Client: My target is a bacterial type II secretion system protein E domain-containing protein from Lysinibacillus: MQNFETVVEKKCEQLLLKAYHFGASDLLLVPESVRYRIYFRKYDKLLQAGELPNELAERMISFYKFLAALDISERRKPQSGSFQKAMEQDQYAFRVSTLPSVFFKESLIIL

The starting nanobody is: QVQLVESGGGLVQAGGSLRLSCTASGRSISGFIMAWFRQAPGKERDRVSAISYSGTATWYHDSVKGRFTISRDNAKNTVYLQMNSLKPEDTAVYYCAAIDLFDISSPDLVKYWGQGTQVTVSS

The two are predicted to dock like this:
């Protein structure tokens, strides 16, 4: 049985793979009052791609932010960073950006 | 409780290589993001590299990208930092760190620090 931390990492990886295979230029996690919405952007179109419970989404966001060297506690100003991820056959660089609002907004830029 | 012990530091000429190891005792590092930090005299401790639980996601400070490689072997409870093309600017004490991502008691979320190993790069 996987520990909780590796389950969060696996879900983060699965989400990146889904965005990649969809051909998305951006993966967005957007907070709503009782959930986070998942969007993929492709050709300037925003497609709803699912949703996440708040607790899981916040842990996934903390994981992405930490690896990208963002300040996890800072939620009131934009931040940007990147990390590398081995997926399937190759190494990929992912840019993580956050946008402040009444709710925390974060977008991932897939290279 | 986890104790982290670094090894592999030393004196090396510029352009040379070193491999740092950090071995944990007490319990498995599989539940921690692992990182290397460094601190040069008179400077703050800076994050050099980090590696995810599985080892498949990594981060590098721009000053070391392409020269340093972080890896982990959870079965051996050990984290490595392969340092190639070393420069005098890399001279510092290097610290291994275990990160508890959901423990907010520390600003950098480091739960355990190693004691450090000195790396000195001469010209």
């Amino acid at each position: 049985m996987q520990n909780f931390e590796t389950v969060v990492e696996k879900k983060c990886e699965q989400l990146l793979l889904k965005a990649y295979h969809f051909g998305a230029s951006d993966l967005l996690l957007v907070p709503e009052s009782v959930r986070y919405r998942i969007y993929f952007r492709k050709y300037d179109k925003l497609l709803q791609a699912g949703e996440l419970p708040n607790e899981l989404a916040e842990r996934m966001i903390s994981f992405y932010k930490f690896l990208a060297a963002l300040d996890i506690s800072e939620r009131r100003k934009p931040q940007s960073g990147s990390f590398q991820k081995a997926m399937e056959q190759d190494q990929y660089a992912f840019r993580v950006s956050t946008l402040p609002s009444v709710f925390f907004k974060e977008s991932l830029i897939i290279l | 409780q986890v104790q982290l012990v670094e090894s592999g530091g030393g004196l090396v000429q510029a352009g040379g290589s070193l491999r740092l190891s950090c071995t944990a005792s007490g319990r498995s590092i599989s539940g921690f993001i692992m990182a290397w930090f460094r601190q040069a005299p008179g400077k703050e401790r800076d994050r050099v590299s980090a590696i995810s639980y599985s080892g498949t996601a990594t981060w590098y400070h721009d000053s070391v990208k392409g020269r340093f490689t972080i890896s982990r072997d959870n079965a051996k409870n050990t984290v490595y930092l392969q340092m190639n093309s070393l420069k005098p600017e890399d001279t510092a004490v290097y610290y291994c760190a275990a990160i508890d991502l959901f423990d907010i008691s520390s600003p950098d979320l480091v739960k355990y620090w190693g004691q450090g190993t000195q790396v000195t790069v001469s010209s």

Consultant: All structures and effects discussed here are a model's predictions, plausible but untested by experiment.

Client: Numbering straight along each chain, what do the nanobody swaps G31Q and D108G do?

Consultant: They give a predicted loss. In CDR1, Q31 only grazes the target's N3 and E5, as glycine did. In CDR3, D108 has no lasting contact, and G108 merely brushes the target's F66 and I72. These contacts don't explain the decline.

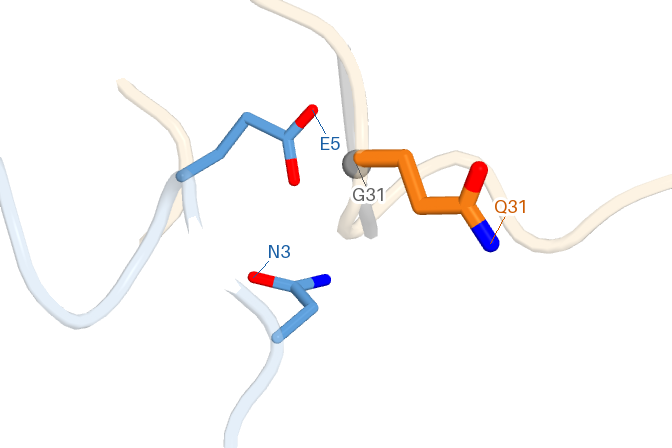
G31Q beside the target's N3 and E5, with the old side chain gray, the new one orange and target residues blue. Throughout, dashed lines are the polar contacts of just the one model drawn; the description keeps to bonds found in a majority of the models.

Client: What about Y53F with D108N?

Consultant: Predicted binding is reduced. In CDR2, F53 keeps tyrosine's contacts with the target's E5, E9 and F63 but loses T6. N108 reaches the target's I72, and binder S30 hydrogen-bonds to N3. However, framework R47 loses its hydrogen bond to the target's F66 backbone, which may contribute.

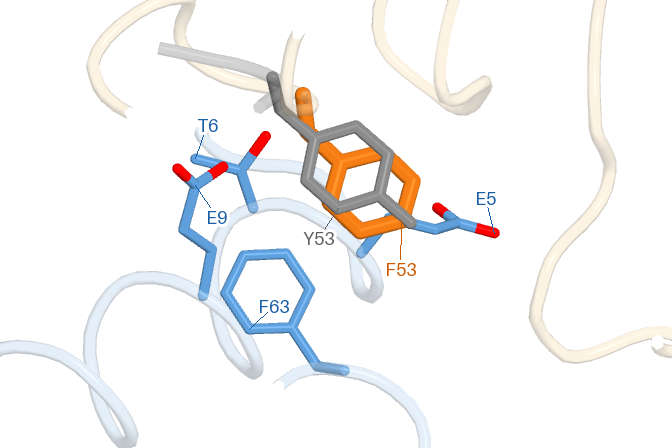
Y53F with the target's E5, T6, E9 and F63.

Client: And S52I alone?

Consultant: The predicted loss is large, and the model finds no convincing pose. S52 in CDR2 hydrogen-bonds to the target's E9 and sits against F63. Isoleucine cannot make that side-chain bond and is probably too bulky here.

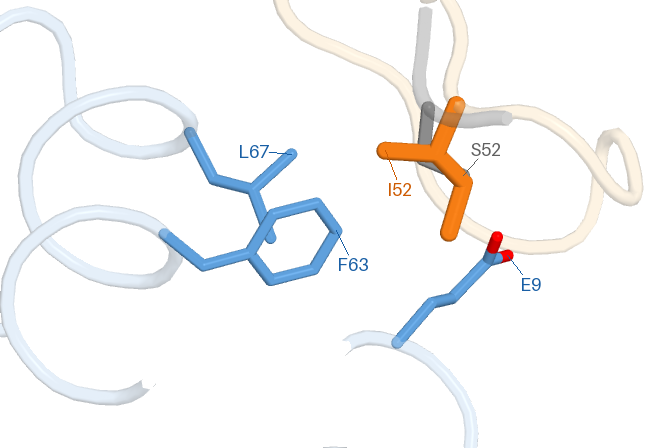
S52I with the target's E9, F63 and L67.

Client: How does I33A with Y53R fare?

Consultant: Predicted affinity falls. In CDR1, I33 touches the target's F63 and F66, whereas alanine reaches only F66. R53 forms a salt bridge with the target's E9 but leaves E5 and F63, and binder S54 loses its hydrogen bonds to E9. The new charge pair apparently cannot compensate.

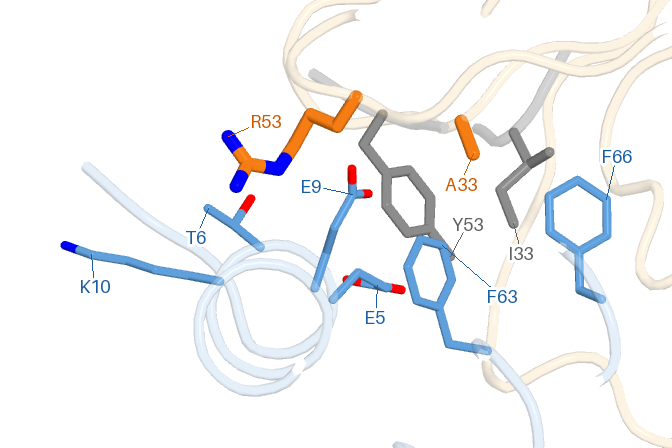
Y53R and I33A with the target's E5, T6, E9, F63 and F66.

Client: What happens with L101T and D108R, both in CDR3?

Consultant: This mutant is expected to be a much weaker binder, with no reliable placement. L101 normally nestles among the target's S62, F63, F66 and I72. Smaller, more polar threonine may cover that greasy patch poorly, though R108 could share the blame.

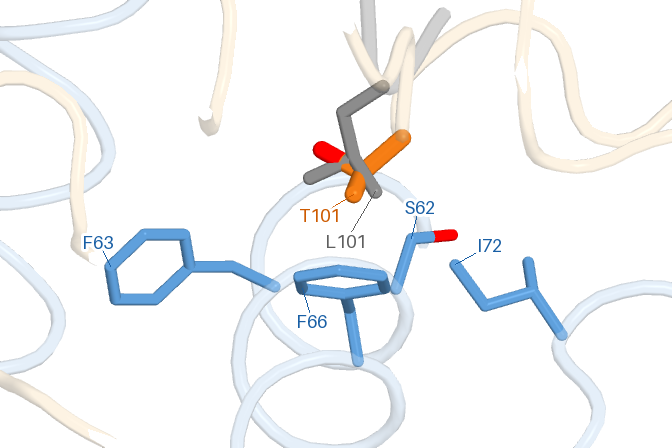
L101T with the target's S62, F63, F66 and I72.

Client: And I99M?

Consultant: Predicted binding is sharply reduced. This CDR3 position touches the target's F66 either way, but binder L101 loses the target's S62, and binder T56 stops resting on K85. Branched isoleucine may brace the loop better than flexible methionine, though the contacts hardly explain so large an effect.

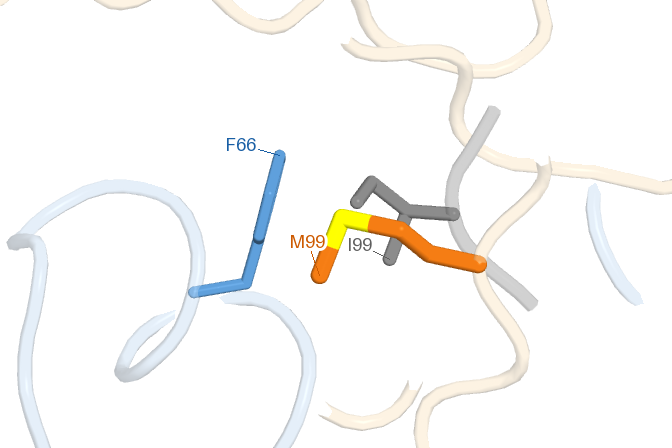
I99M beside the target's F66.

Client: What comes of G31W with S52R?

Consultant: The predicted effect is strongly negative, and the pose is uncertain. Arginine might seem a natural partner for the target's E9, but like isoleucine it probably overfills the space serine occupies. Tryptophan also adds bulk where glycine barely meets the target, so the cause isn't isolated.

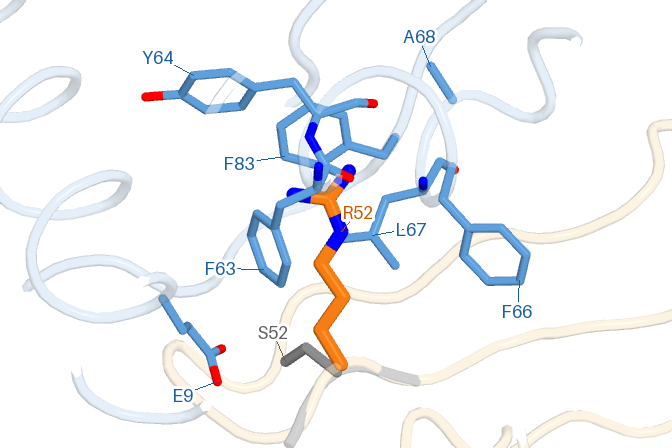
S52R laid onto the working design's pose, near the target's E9, F63, F66 and L67.

Client: How about T58I with L101N?

Consultant: Predicted affinity drops steeply, with no dependable pose. T58 in CDR2 bonds to the target's Q84 backbone to backbone, which isoleucine could in principle preserve. Suspicion falls more on polar N101 facing the target's F63 and F66.

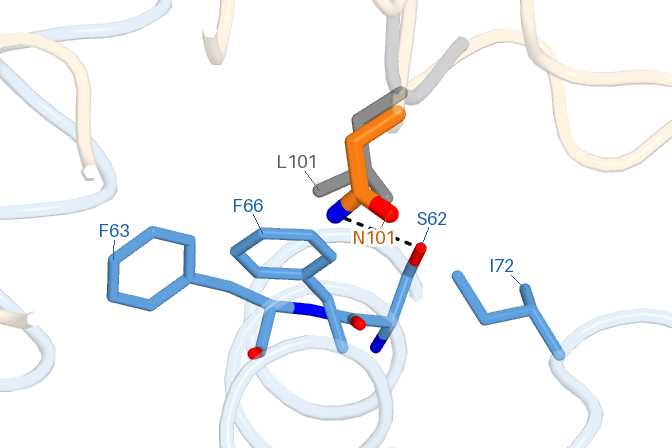
L101N with the target's S62, F63, F66 and I72.

Client: What does I33L do?

Consultant: It brings a predicted gain and becomes the working design. Leucine touches the same target rings, F63 and F66, while binder A50 now meets F66 and binder A57 meets L67. Moving the side chain's branch point probably lets the hydrophobic surfaces settle together more closely.

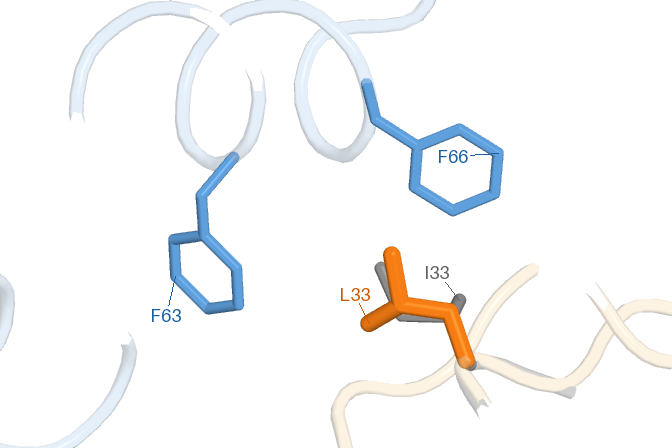
I33L with the target's F63 and F66.

Client: On that background, what about S54A and F102L?

Consultant: There is a large predicted loss. A54 keeps its backbone hydrogen bond to the target's E9 but lacks serine's side-chain bond. F102 in CDR3 spans the target's F4, E5, V8 and R59, while leucine retains only R59. Either change could be responsible, and a new bond from binder Y53 to the target's E5 doesn't offset them.

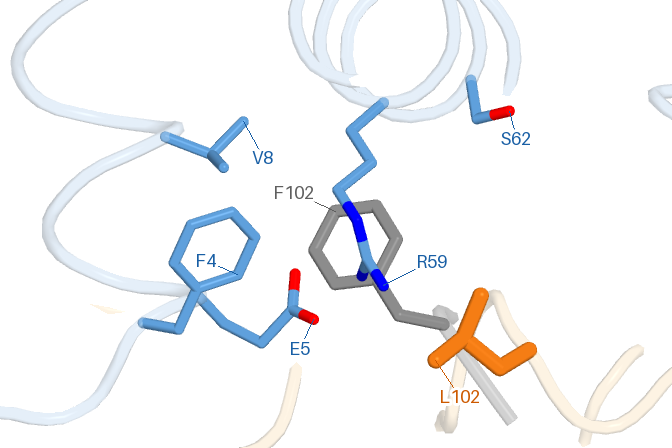
F102L with the target's F4, E5, V8 and R59.

Client: And L33R with L101P?

Consultant: Predicted binding is greatly reduced, and no credible complex emerges. Both leucines lie against the target's F63 and F66. Arginine would bring a charge to that nonpolar surface, and proline may distort CDR3.

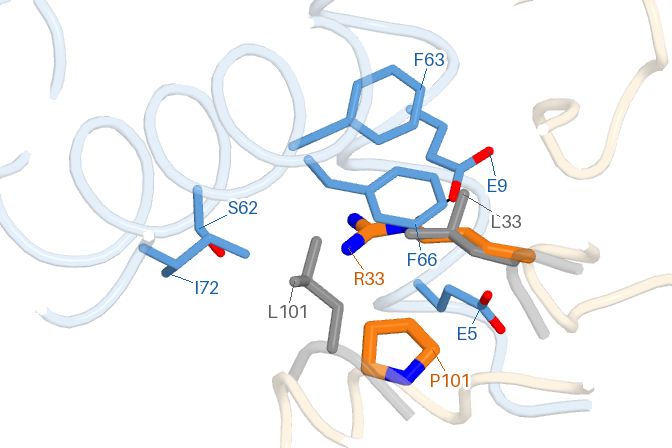
L33R and L101P with target residues including S62, F63 and F66.

Client: What about L101G by itself?

Consultant: Predicted affinity falls a long way. Glycine gives up leucine's hold on the target's S62, F63 and F66, and binder R47, S52 and Y53 also shed contacts. This swap isolates position 101, suggesting that its hydrophobic side chain helps seat the wider interface.

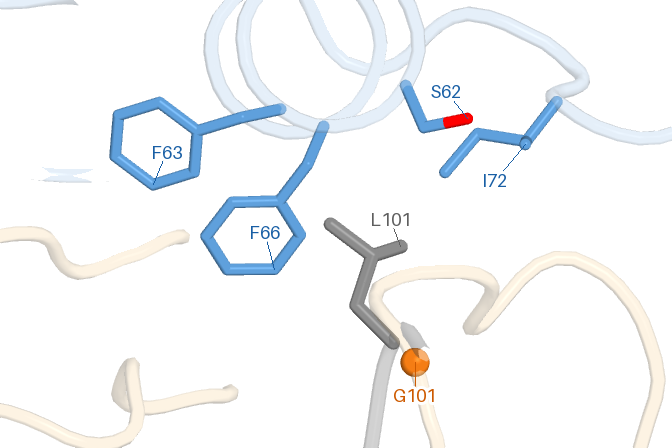
L101G with the target's S62, F63, F66 and I72.

Client: How do G31D and A57F turn out?

Consultant: Predicted binding is improved, and both join the working design. D31 hydrogen-bonds to the target's N3, which glycine only skimmed. In CDR2, A57 touches just the target's L67 and F83, whereas F57 also reaches E9, C12, E13, L16, F63 and K85. The ring seems to fill a largely hydrophobic pocket between helices and strand, although neither swap's share is isolated.

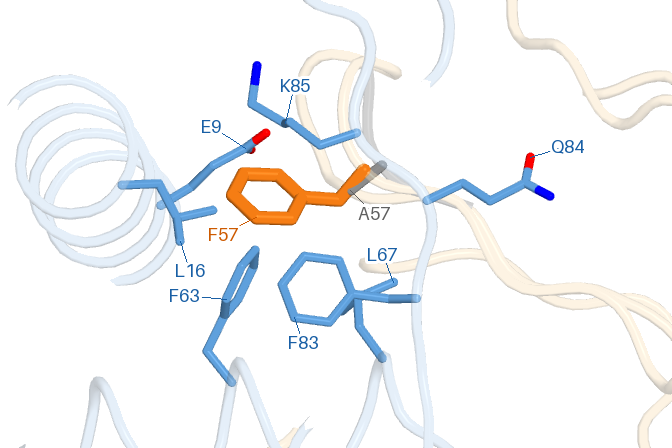
A57F with target residues including L16, F63, L67, F83 and K85.

Client: What about T56Y with I99D?

Consultant: Expect a far weaker binder, one the model cannot place with confidence. T56 in CDR2 hydrogen-bonds to the target's E9, rests on K85 and pairs with the A86 backbone. Tyrosine may crowd that junction, while D99 would put a charge beside the target's F66.

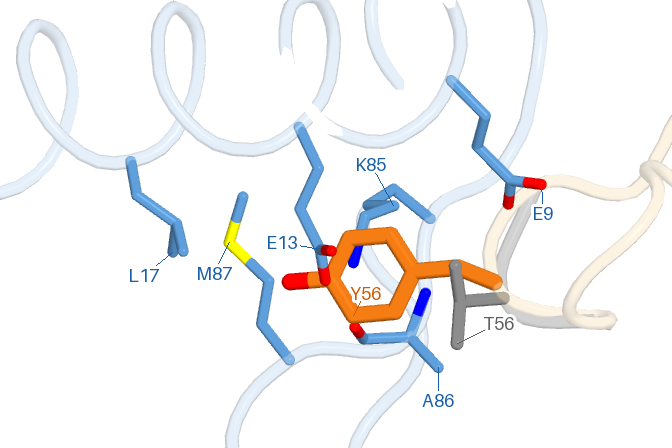
T56Y laid onto the working design's pose, near the target's E9, E13, K85 and A86.

Client: And Y53I with D100L?

Consultant: Predicted affinity rises, so both enter the working design. In CDR3, D100 sits close to the target's E5, acid against acid, while leucine lies against E5 without that repulsion. I53 gives up the target's T6 and F63 but keeps E5 and the backbone bond to E9. Binder L101 gains a backbone hydrogen bond to E5, and D31 gains one to N3. Charge relief is a plausible cause, though the swaps come together.

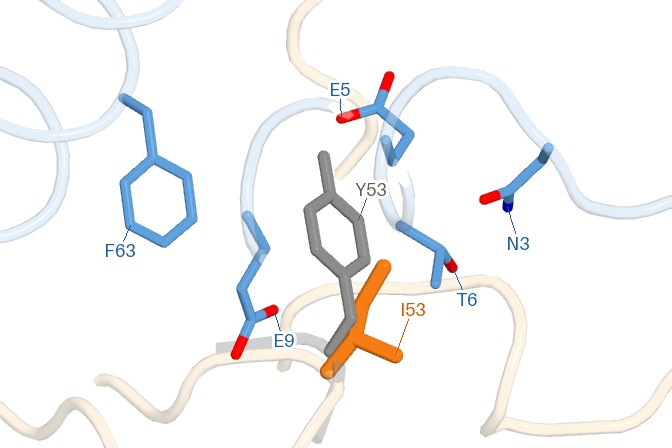
Y53I with the target's N3, E5, T6, E9 and F63.

Client: What do I53V and T58R change?

Consultant: Predicted binding is essentially unchanged, and the working design stays. V53 loses touch with the target's E5 but still bonds to E9 through its backbone. R58 keeps the backbone pairing with the target's Q84. Main-chain bonding may explain why both positions tolerate these swaps.

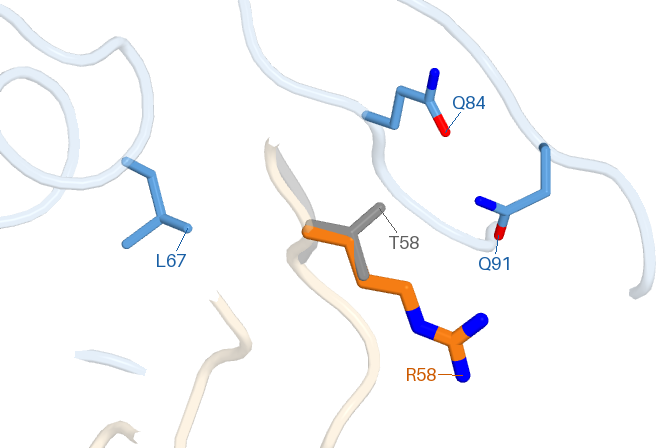
T58R with the target's L67, Q84 and Q91.

Client: How about L33Y with W59I?

Consultant: The predicted effect is heavily negative. Y33 keeps the target's F63 and F66 and adds a hydrogen bond to the E5 backbone. But W59 in CDR2 covers the target's L67, A68 and A69, and isoleucine reaches only L67. Binder D31 and T56 also lose hydrogen bonds to N3 and K85, respectively. Lost coverage, crowding by tyrosine or both could account for it.

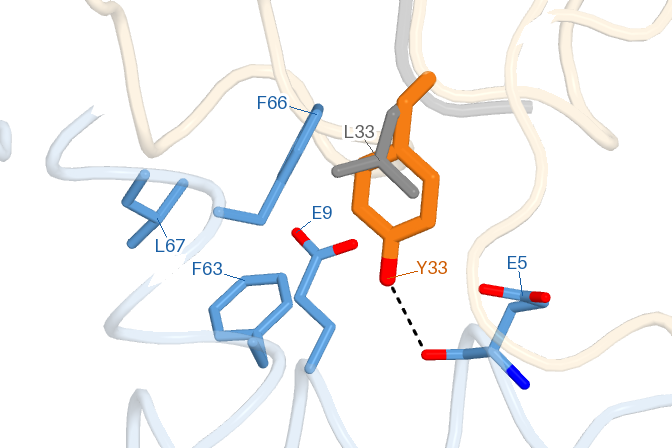
L33Y with the target's E5, E9, F63, F66 and L67.

Client: Which design comes out best overall?

Consultant: The one carrying G31D, I33L, Y53I, A57F and D100L. It has a confidently modelled interface and is expected to be a much stronger binder than the start: QVQLVESGGGLVQAGGSLRLSCTASGRSISDFLMAWFRQAPGKERDRVSAISISGTFTWYHDSVKGRFTISRDNAKNTVYLQMNSLKPEDTAVYYCAAILLFDISSPDLVKYWGQGTQVTVSS

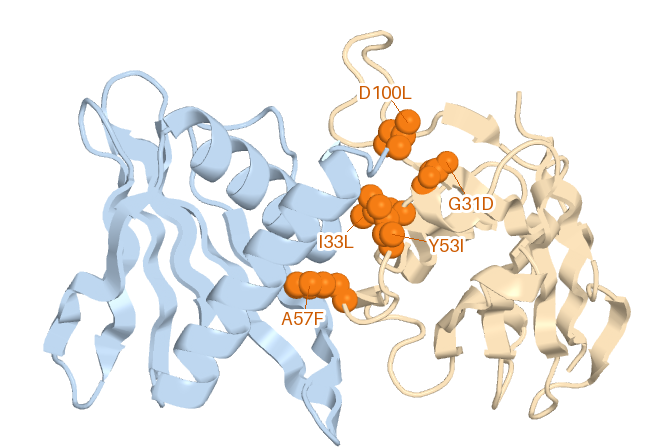
The final complex, with the target pale blue, the binder pale orange and side chains that differ from the start as orange spheres.

Client: So what does this target want from a binder?

Consultant: The predictions favor well-fitted hydrophobic side chains over the target's F63 and F66: leucines at binder positions 33 and 101, with isoleucine at 99 against F66. They also favor aromatics nearby, with binder F57 in the pocket by L16, L67 and F83, W59 across L67 to A69, and F102 against F4, V8 and R59.

The target's E9 appears best served by small hydroxyl side chains at binder 52 and 54. Binder T56 and T58 pair with the target's strand backbone at A86 and Q84, and R47 bonds to the F66 backbone. At the edge, the best design sets D31 by the target's N3 and uncharged L100 by E5, while positions 53 and 58 allow some variety.

The predictions argue against bulk at binder 52, shrinking 101 and methionine at 99. Less certainly, since these swaps come in pairs, they disfavor polar or charged side chains facing the target's aromatic patch, trimming binder W59 or F102, and leaving an acid beside the target's E5.